# A minibinder for a DUF2247 family protein

Our target is a DUF2247 family protein from Gammaproteobacteria: MTPIEILRKLDLLCWSVIFFGFRKGWVSRKDLSGYALYLLNNGSNDEGVALIASAENLEDEELLSLISSQIETVDDALDIEKWRLANLIQISELNANEQMKVNRLQEVYANFGYPEDMASCSIYSQDKVDPLVAMMEVIAQLRVKLDRQINSSQGSQNVSEH

We start from this 70-residue minibinder: MSPEEAEKRRQELIKEGAEAIKKAEEAGISPRIKKVAERLFDPKKNKYSWPPDEIEVAVTALKLYLAANL

Co-folded model of the target and the binder:
Amino acid sequence: MTPIEILRKLDLLCWSVIFFGFRKGWVSRKDLSGYALYLLNNGSNDEGVALIASAENLEDEELLSLISSQIETVDDALDIEKWRLANLIQISELNANEQMKVNRLQEVYANFGYPEDMASCSIYSQDKVDPLVAMMEVIAQLRVKLDRQINSSQGSQNVSEH
Amino acid sequence: MSPEEAEKRRQELIKEGAEAIKKAEEAGISPRIKKVAERLFDPKKNKYSWPPDEIEVAVTALKLYLAANL
């Protein structure tokens, strides 16, 4: 399962997250079209959403402008945490040996700027915690934080809804 | 799909999109909605030289947009 598929399964996907991911090359044009079609099929009447559904033949600059216009609130820190969570969950679900998972974990640690809550995930950590055990704790903490944010904005709706 | 089958499918999809806009006009869509629909689906633009599957996505989006705005 890709990180964007994990975000969709967790109901964490929104236009702000997509905008961040598209600029990073983590979101394909097919992903954009699929999300836009999903919104239209669930009753969206928004012209920007409809235009994004035709993403395959639009220039990057036009796509970025259309996606940007869909964003109601911007919280880059929250968007980064969503993507980090999705990448960590992907590692936990890999059918791979522990060394390959540890290697991928170091890449995520570096790519997300050595976040403080992942210090025990480092192979150079002085606290002697198994990096993969530390990763599972980070996943749990991020899930609680992000579920609380979703529950605050959506009442009691749980993450499995979409 | 052969090149000839692909081109026939393209032309069918282009016709389908144009008919969807025409039916929406007859149903009384606003000029604003018509302009958006033509932006989604303009047969004069090179984007309709795509593989038929990509044109089909555009026609699907057009029909969904028109249905939501009638």

On the target, the site combines helical residues, including Leu37, Leu40, Glu47, Ala50, Leu51 and Glu62, with loops around Asn45 and Asn57. The binder meets it mainly through its second and third helices. Every structure and outcome here is a computed prediction, untested by experiment.

Each design makes two replacements in the working design, the best one so far.

## The two contact helices

The Leu40Met, Asn69Tyr design should bind far less avidly than our starting binder. The binder's Leu40 sits against target Ala50 and Leu51, and its Asn69 hydrogen-bonds to the backbone of target Asn45. The variant has no reliable placement, so we cannot tell which change matters more.

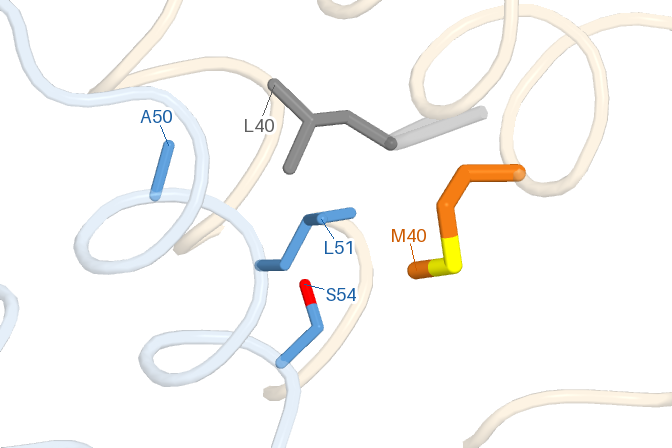
Leu40Met, laid onto the earlier pose near target Ala50, Leu51 and Ser54, with the old side chain gray, the new one orange and target residues blue. In every panel, a dashed line is a polar contact in that particular model; the text follows the consensus of the predictions, so the two can differ.

With Arg39Phe and Ala68Tyr, predicted binding is greatly diminished. The binder's Arg39 lies along target Leu51 and pairs with Glu62, a salt bridge phenylalanine cannot make. Tyrosine may also crowd target Asn45, where alanine rests, but no trustworthy pose emerges to check this.

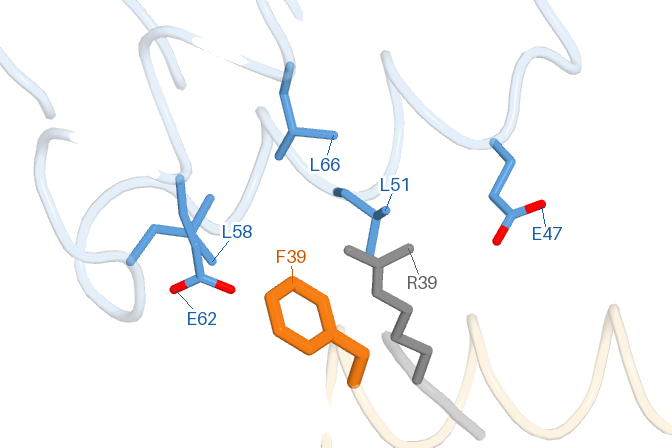
Arg39Phe near target Glu47, Leu51, Leu58 and Glu62.

Pro43Phe with Lys45Glu, both in helix 2, is classed as enhancing predicted affinity and becomes the working design. Neither position steadily touches the target before or after, although binder Val57 now reaches target Leu37. Removing proline could steady the helix, but the contacts do not settle the cause.

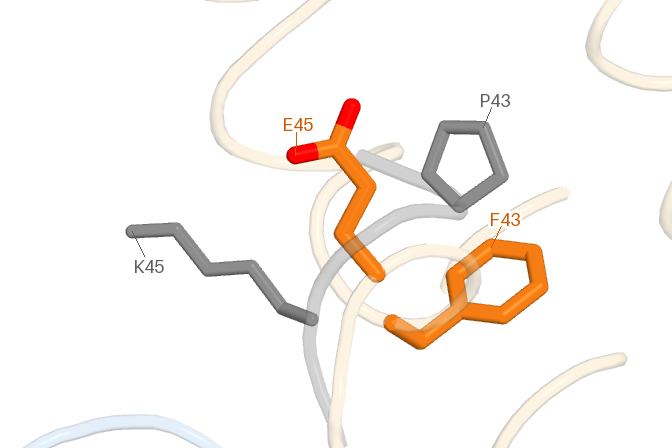
Pro43Phe and Lys45Glu, with the old binder laid onto the new pose and no target residue close enough to draw.

As for Val57Glu and Ala61Gly, the binder is expected to bind far worse. Glutamate still touches target Leu37, putting a charge beside a hydrophobic side chain. Glycine trades alanine's light contacts for a backbone hydrogen bond to target Asn41, but may loosen helix 3. The pose shifts, and a new salt bridge from binder Glu54 to target Lys30 evidently does not compensate.

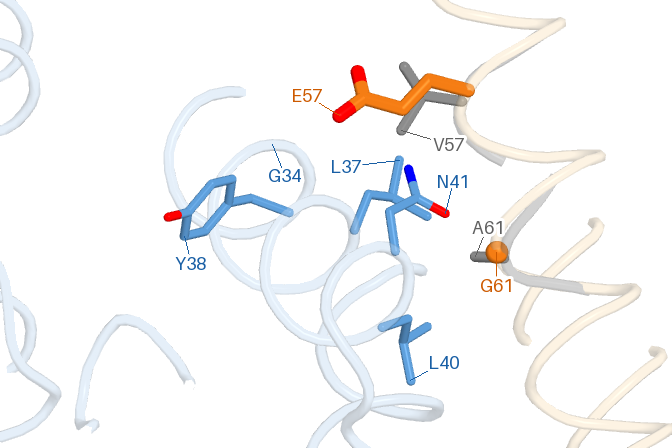
Val57Glu and Ala61Gly near target Leu37, Leu40 and Asn41, with the old binder laid onto the new pose.

In the Val36Ala, Val57Ile variant, the modelled hold is about unchanged, so we keep the working design. Alanine gives up valine's packing on target Glu47 and Leu51, only grazing the former, and binder Arg32 loses its salt bridge to Glu47. Isoleucine meets target Ala53 instead of Leu37, and binder Trp50 gains target Ser54. Gains and losses may cancel.

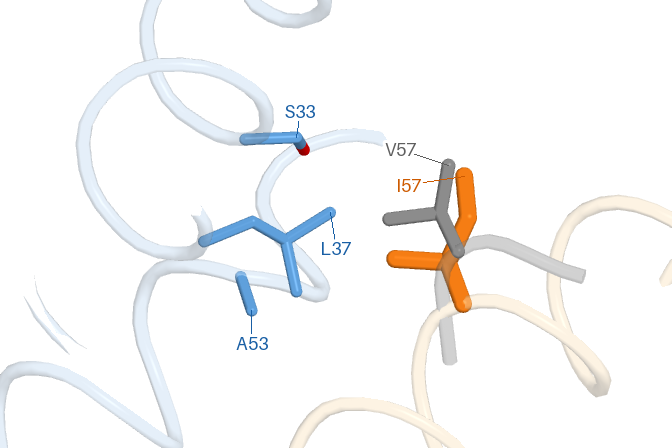
Val57Ile near target Ser33, Leu37 and Ala53.

## The edges of the site

The Ser2Asn, Ala68Gly design should bind about as well as the working design, which stays. Binder position 2 makes no lasting contact either way. Glycine only brushes target Asn45, suggesting that alanine's methyl group contributes little there.

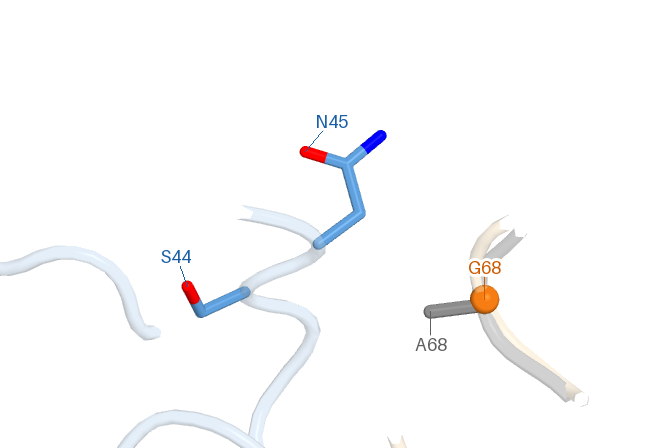
Ala68Gly near target Ser44 and Asn45.

With Glu54Arg and Asn69Thr, predicted binding is diminished. Arginine removes a like-charge encounter with target Glu56 and hydrogen-bonds to Asn57, which sounds helpful. But the shorter threonine loses the hydrogen bond to the backbone of target Asn45, and the binder sheds packing against target Leu37 and Leu51. Those losses plausibly outweigh the gain.

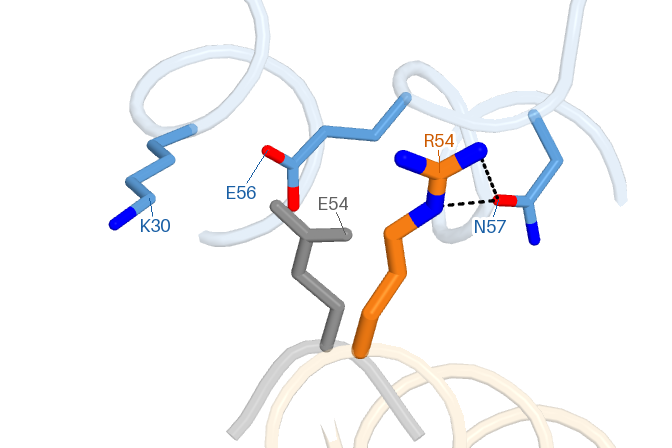
Glu54Arg near target Lys30, Glu56 and Asn57.

## Around target Glu47, Ala50 and Leu51

Arg39Ala with Leu40Tyr is classed as sharply reducing predicted affinity. Alanine cannot reach target Glu62, and tyrosine may be too bulky for leucine's place against target Ala50 and Leu51. Without a dependable pose, both explanations remain inferences.

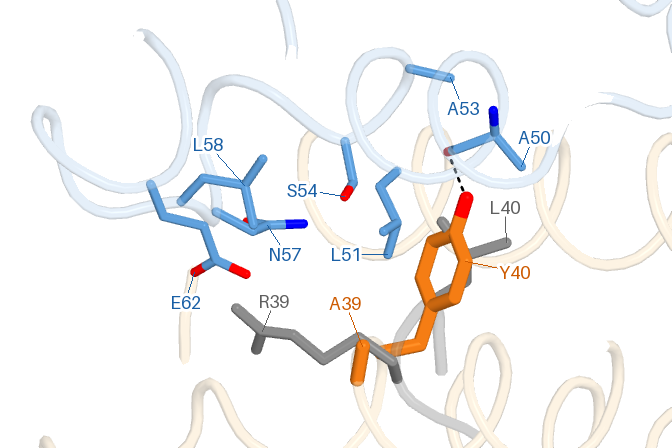
Arg39Ala and Leu40Tyr near target Ala50, Leu51, Ser54 and Glu62.

As for Arg32Asn and Tyr65His, the binder is expected to end up binding much worse. Asparagine loses the salt bridge to target Glu47. Histidine keeps tyrosine's contacts with target Glu47 and Ala50 but loses Asn45 and Asp46, and binder Asn69 loses its hydrogen bond. Since we have seen that salt bridge disappear without a net penalty, the smaller, more polar ring may bear part of the cost.

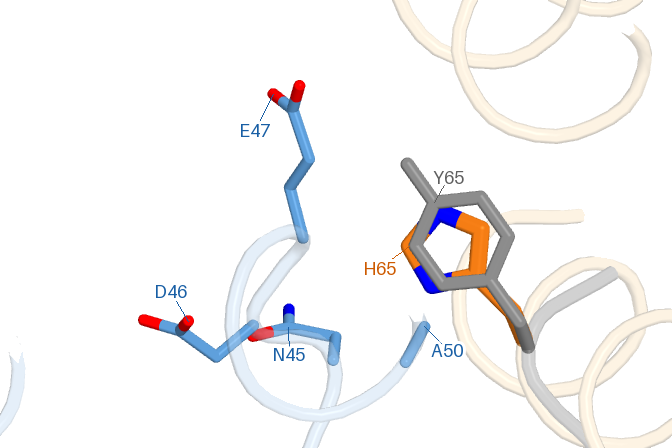
Tyr65His near target Asn45, Asp46, Glu47 and Ala50.

In the Arg32His, Leu64Thr variant, the computed hold is far weaker. Histidine is a poor substitute for arginine's long, charged reach to target Glu47. Threonine is shorter than the leucine lying against target Leu40 and Asn41, and less suited to a helix. The pose is too uncertain to separate these effects.

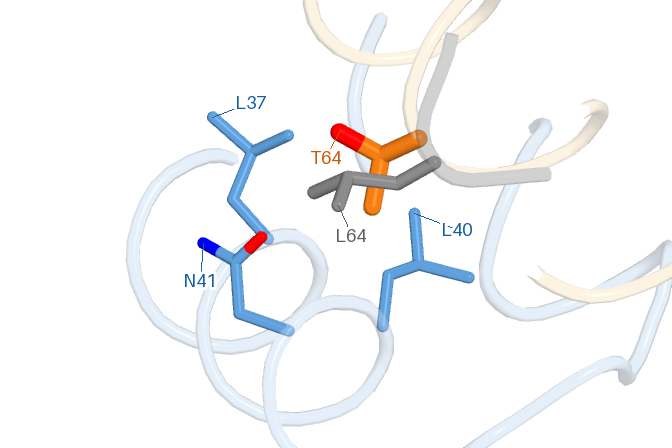
Leu64Thr near target Leu37, Leu40 and Asn41.

## From target Leu37 to Asn45

The Tyr65Phe, Ala68Asn design should bind more avidly, and we carry it forward. Phenylalanine keeps all of tyrosine's packing, from target Asn45 to Ala50, so the hydroxyl looks dispensable. Where alanine rests only on target Asn45, asparagine also meets Gly43 and Ser44 and hydrogen-bonds to the backbone of target Leu40 and Ser44. An amide suits exposed backbone and may explain the gain, despite some lost packing elsewhere, though neither replacement is tested alone.

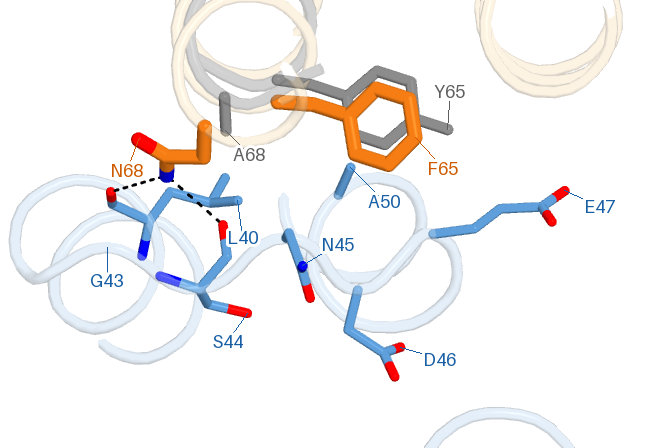
Tyr65Phe and Ala68Asn near target Leu40, Ser44, Asn45, Glu47 and Ala50.

With Pro51Thr and Leu64Lys, predicted binding is enhanced, giving us a new working design. Binder position 51, in a loop, has no steady contact before or after. Lysine gives up leucine's contact with target Leu40, but still lies along Asn41 and adds a hydrogen bond to its backbone. The pose also shifts: binder Leu40 exchanges target Leu51 for target Leu40, and binder Glu54 leaves the like charge of target Glu56. The benefit may come from this whole rearrangement.

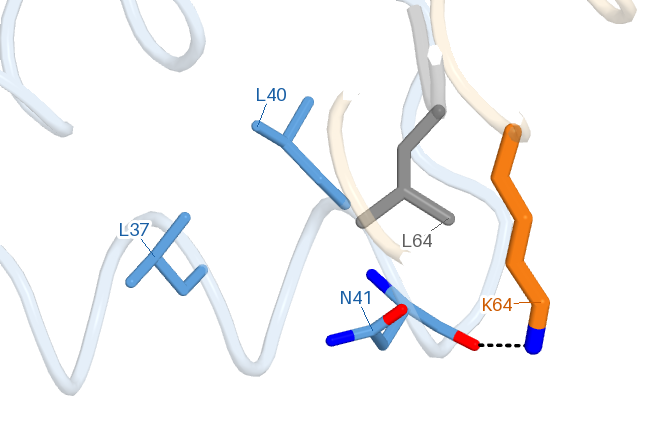
Leu64Lys near target Leu37, Leu40 and Asn41.

Phe41His with Val57Glu is classed as strongly reducing predicted affinity, and no convincing pose remains. Binder Phe41 has no steady target contact, so any effect there may be on the fold. Binder Val57 now makes a backbone hydrogen bond with target Asn41, and glutamate again brings charge near target Leu37.

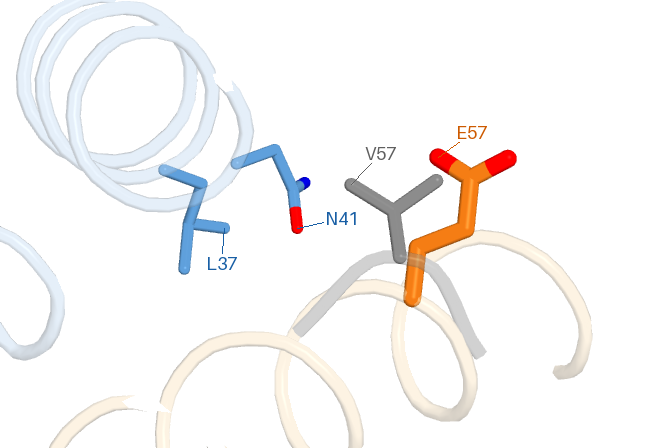
Val57Glu near target Leu37 and Asn41.

## Across the whole binding face

As for Asp42Gly and Val57Ile, the binder is expected to bind about as well as before, and we adopt neither. Glycine loses aspartate's packing on target Asn57 but keeps the backbone hydrogen bond to it, while isoleucine keeps the one to target Asn41. Such bonds need no particular side chain, which may explain the tolerance, even with contacts to target Ala53 and Ser54 lost elsewhere.

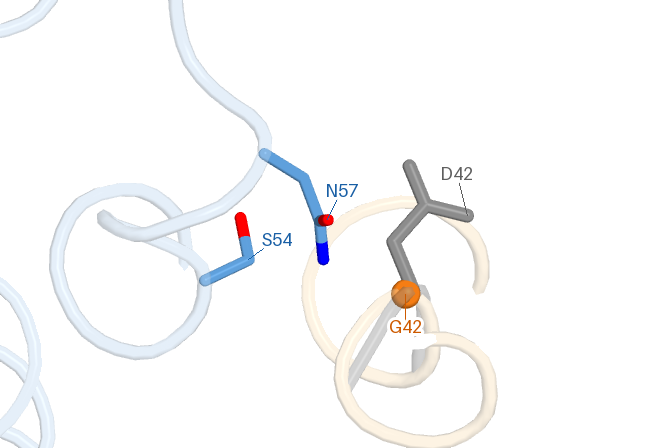
Asp42Gly near target Ser54 and Asn57.

In the Ala61Lys, Lys64Gln variant, the modelled hold is much weaker, with no reliable placement. Binder Ala61 fits against target Leu37 and Leu40, where a long, charged side chain probably has no room. Glutamine may also fail to reproduce lysine's bond to target Asn41.

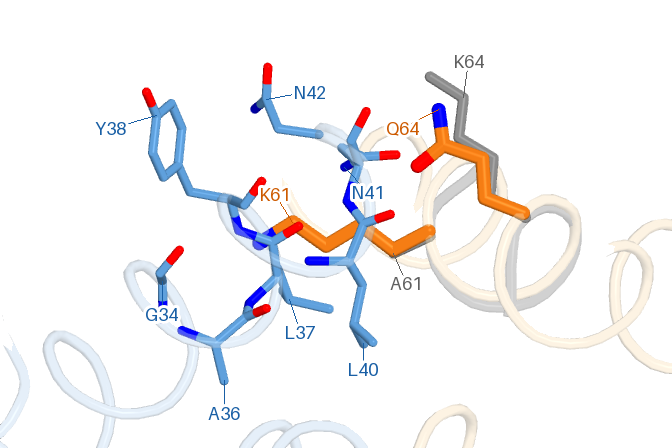
Ala61Lys and Lys64Gln, laid onto the earlier pose near target Leu37, Leu40 and Asn41.

The Val36Gln, Arg39Gln design should bind far less avidly than the working design. Binder Val36 and Arg39 both cover target Leu51. The glutamines make that patch of the binder less hydrophobic and remove the charge facing target Glu62, though again we have no credible pose to inspect.

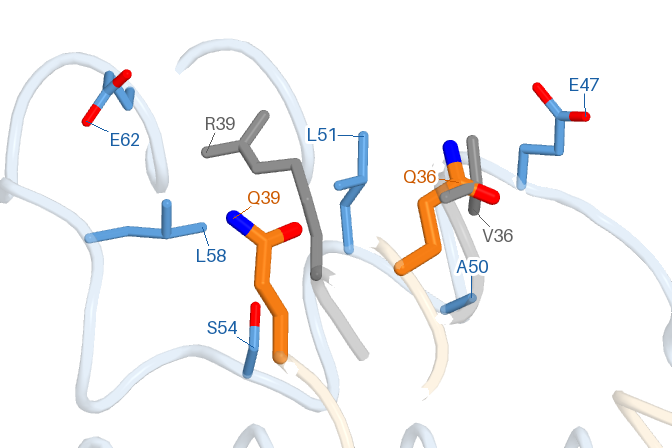
Val36Gln and Arg39Gln near target Glu47, Leu51, Ser54 and Glu62.

## What this target wants

The best design carries Pro43Phe, Lys45Glu, Pro51Thr, Leu64Lys, Tyr65Phe and Ala68Asn. Its modelled interface is confident, and it is predicted to bind far better than our starting binder.

Here is its sequence: MSPEEAEKRRQELIKEGAEAIKKAEEAGISPRIKKVAERLFDFKENKYSWTPDEIEVAVTALKKFLANNL

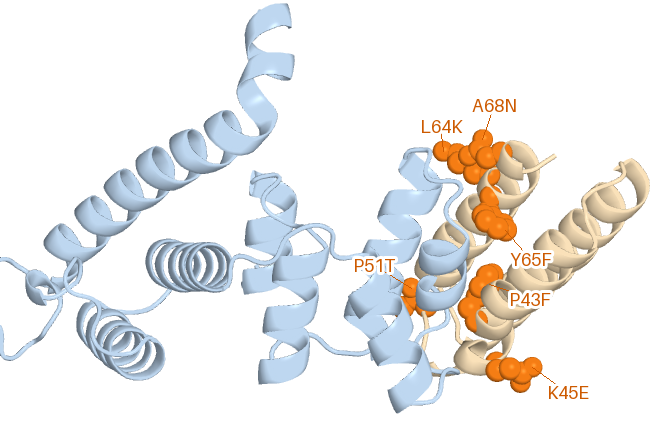
The final complex, with the target pale blue, the binder pale orange and side chains that differ from the start as orange spheres.

Because replacements come in pairs, each preference is an inference. On binder helix 2, the predictions favor arginines at 32 and 39, facing target Glu47 and Glu62. They also favor compact hydrophobic residues at 36, against target Glu47 and Leu51, and at 40, against target Leu40, Ala50 and Ala53. In the final pose, binder Trp50 covers target Lys30, Ser33 and Leu37, and binder Glu54 pairs with that lysine.

On helix 3, they favor valine or isoleucine at 57, alanine at 61 against the target's leucines, and phenylalanine or tyrosine at 65. Polar side chains suit the rim: lysine at 64 and asparagine at 69 bond to the target backbone at Asn41 and Asn45. Asparagine at 68 rests on target Asn45, although its earlier hydrogen bonds do not persist.

The predictions argue against giving up either arginine, putting a bulky ring at binder position 40 or 68, shortening 64 or 69 to threonine, and placing charge at 57 or 61 beside target Leu37.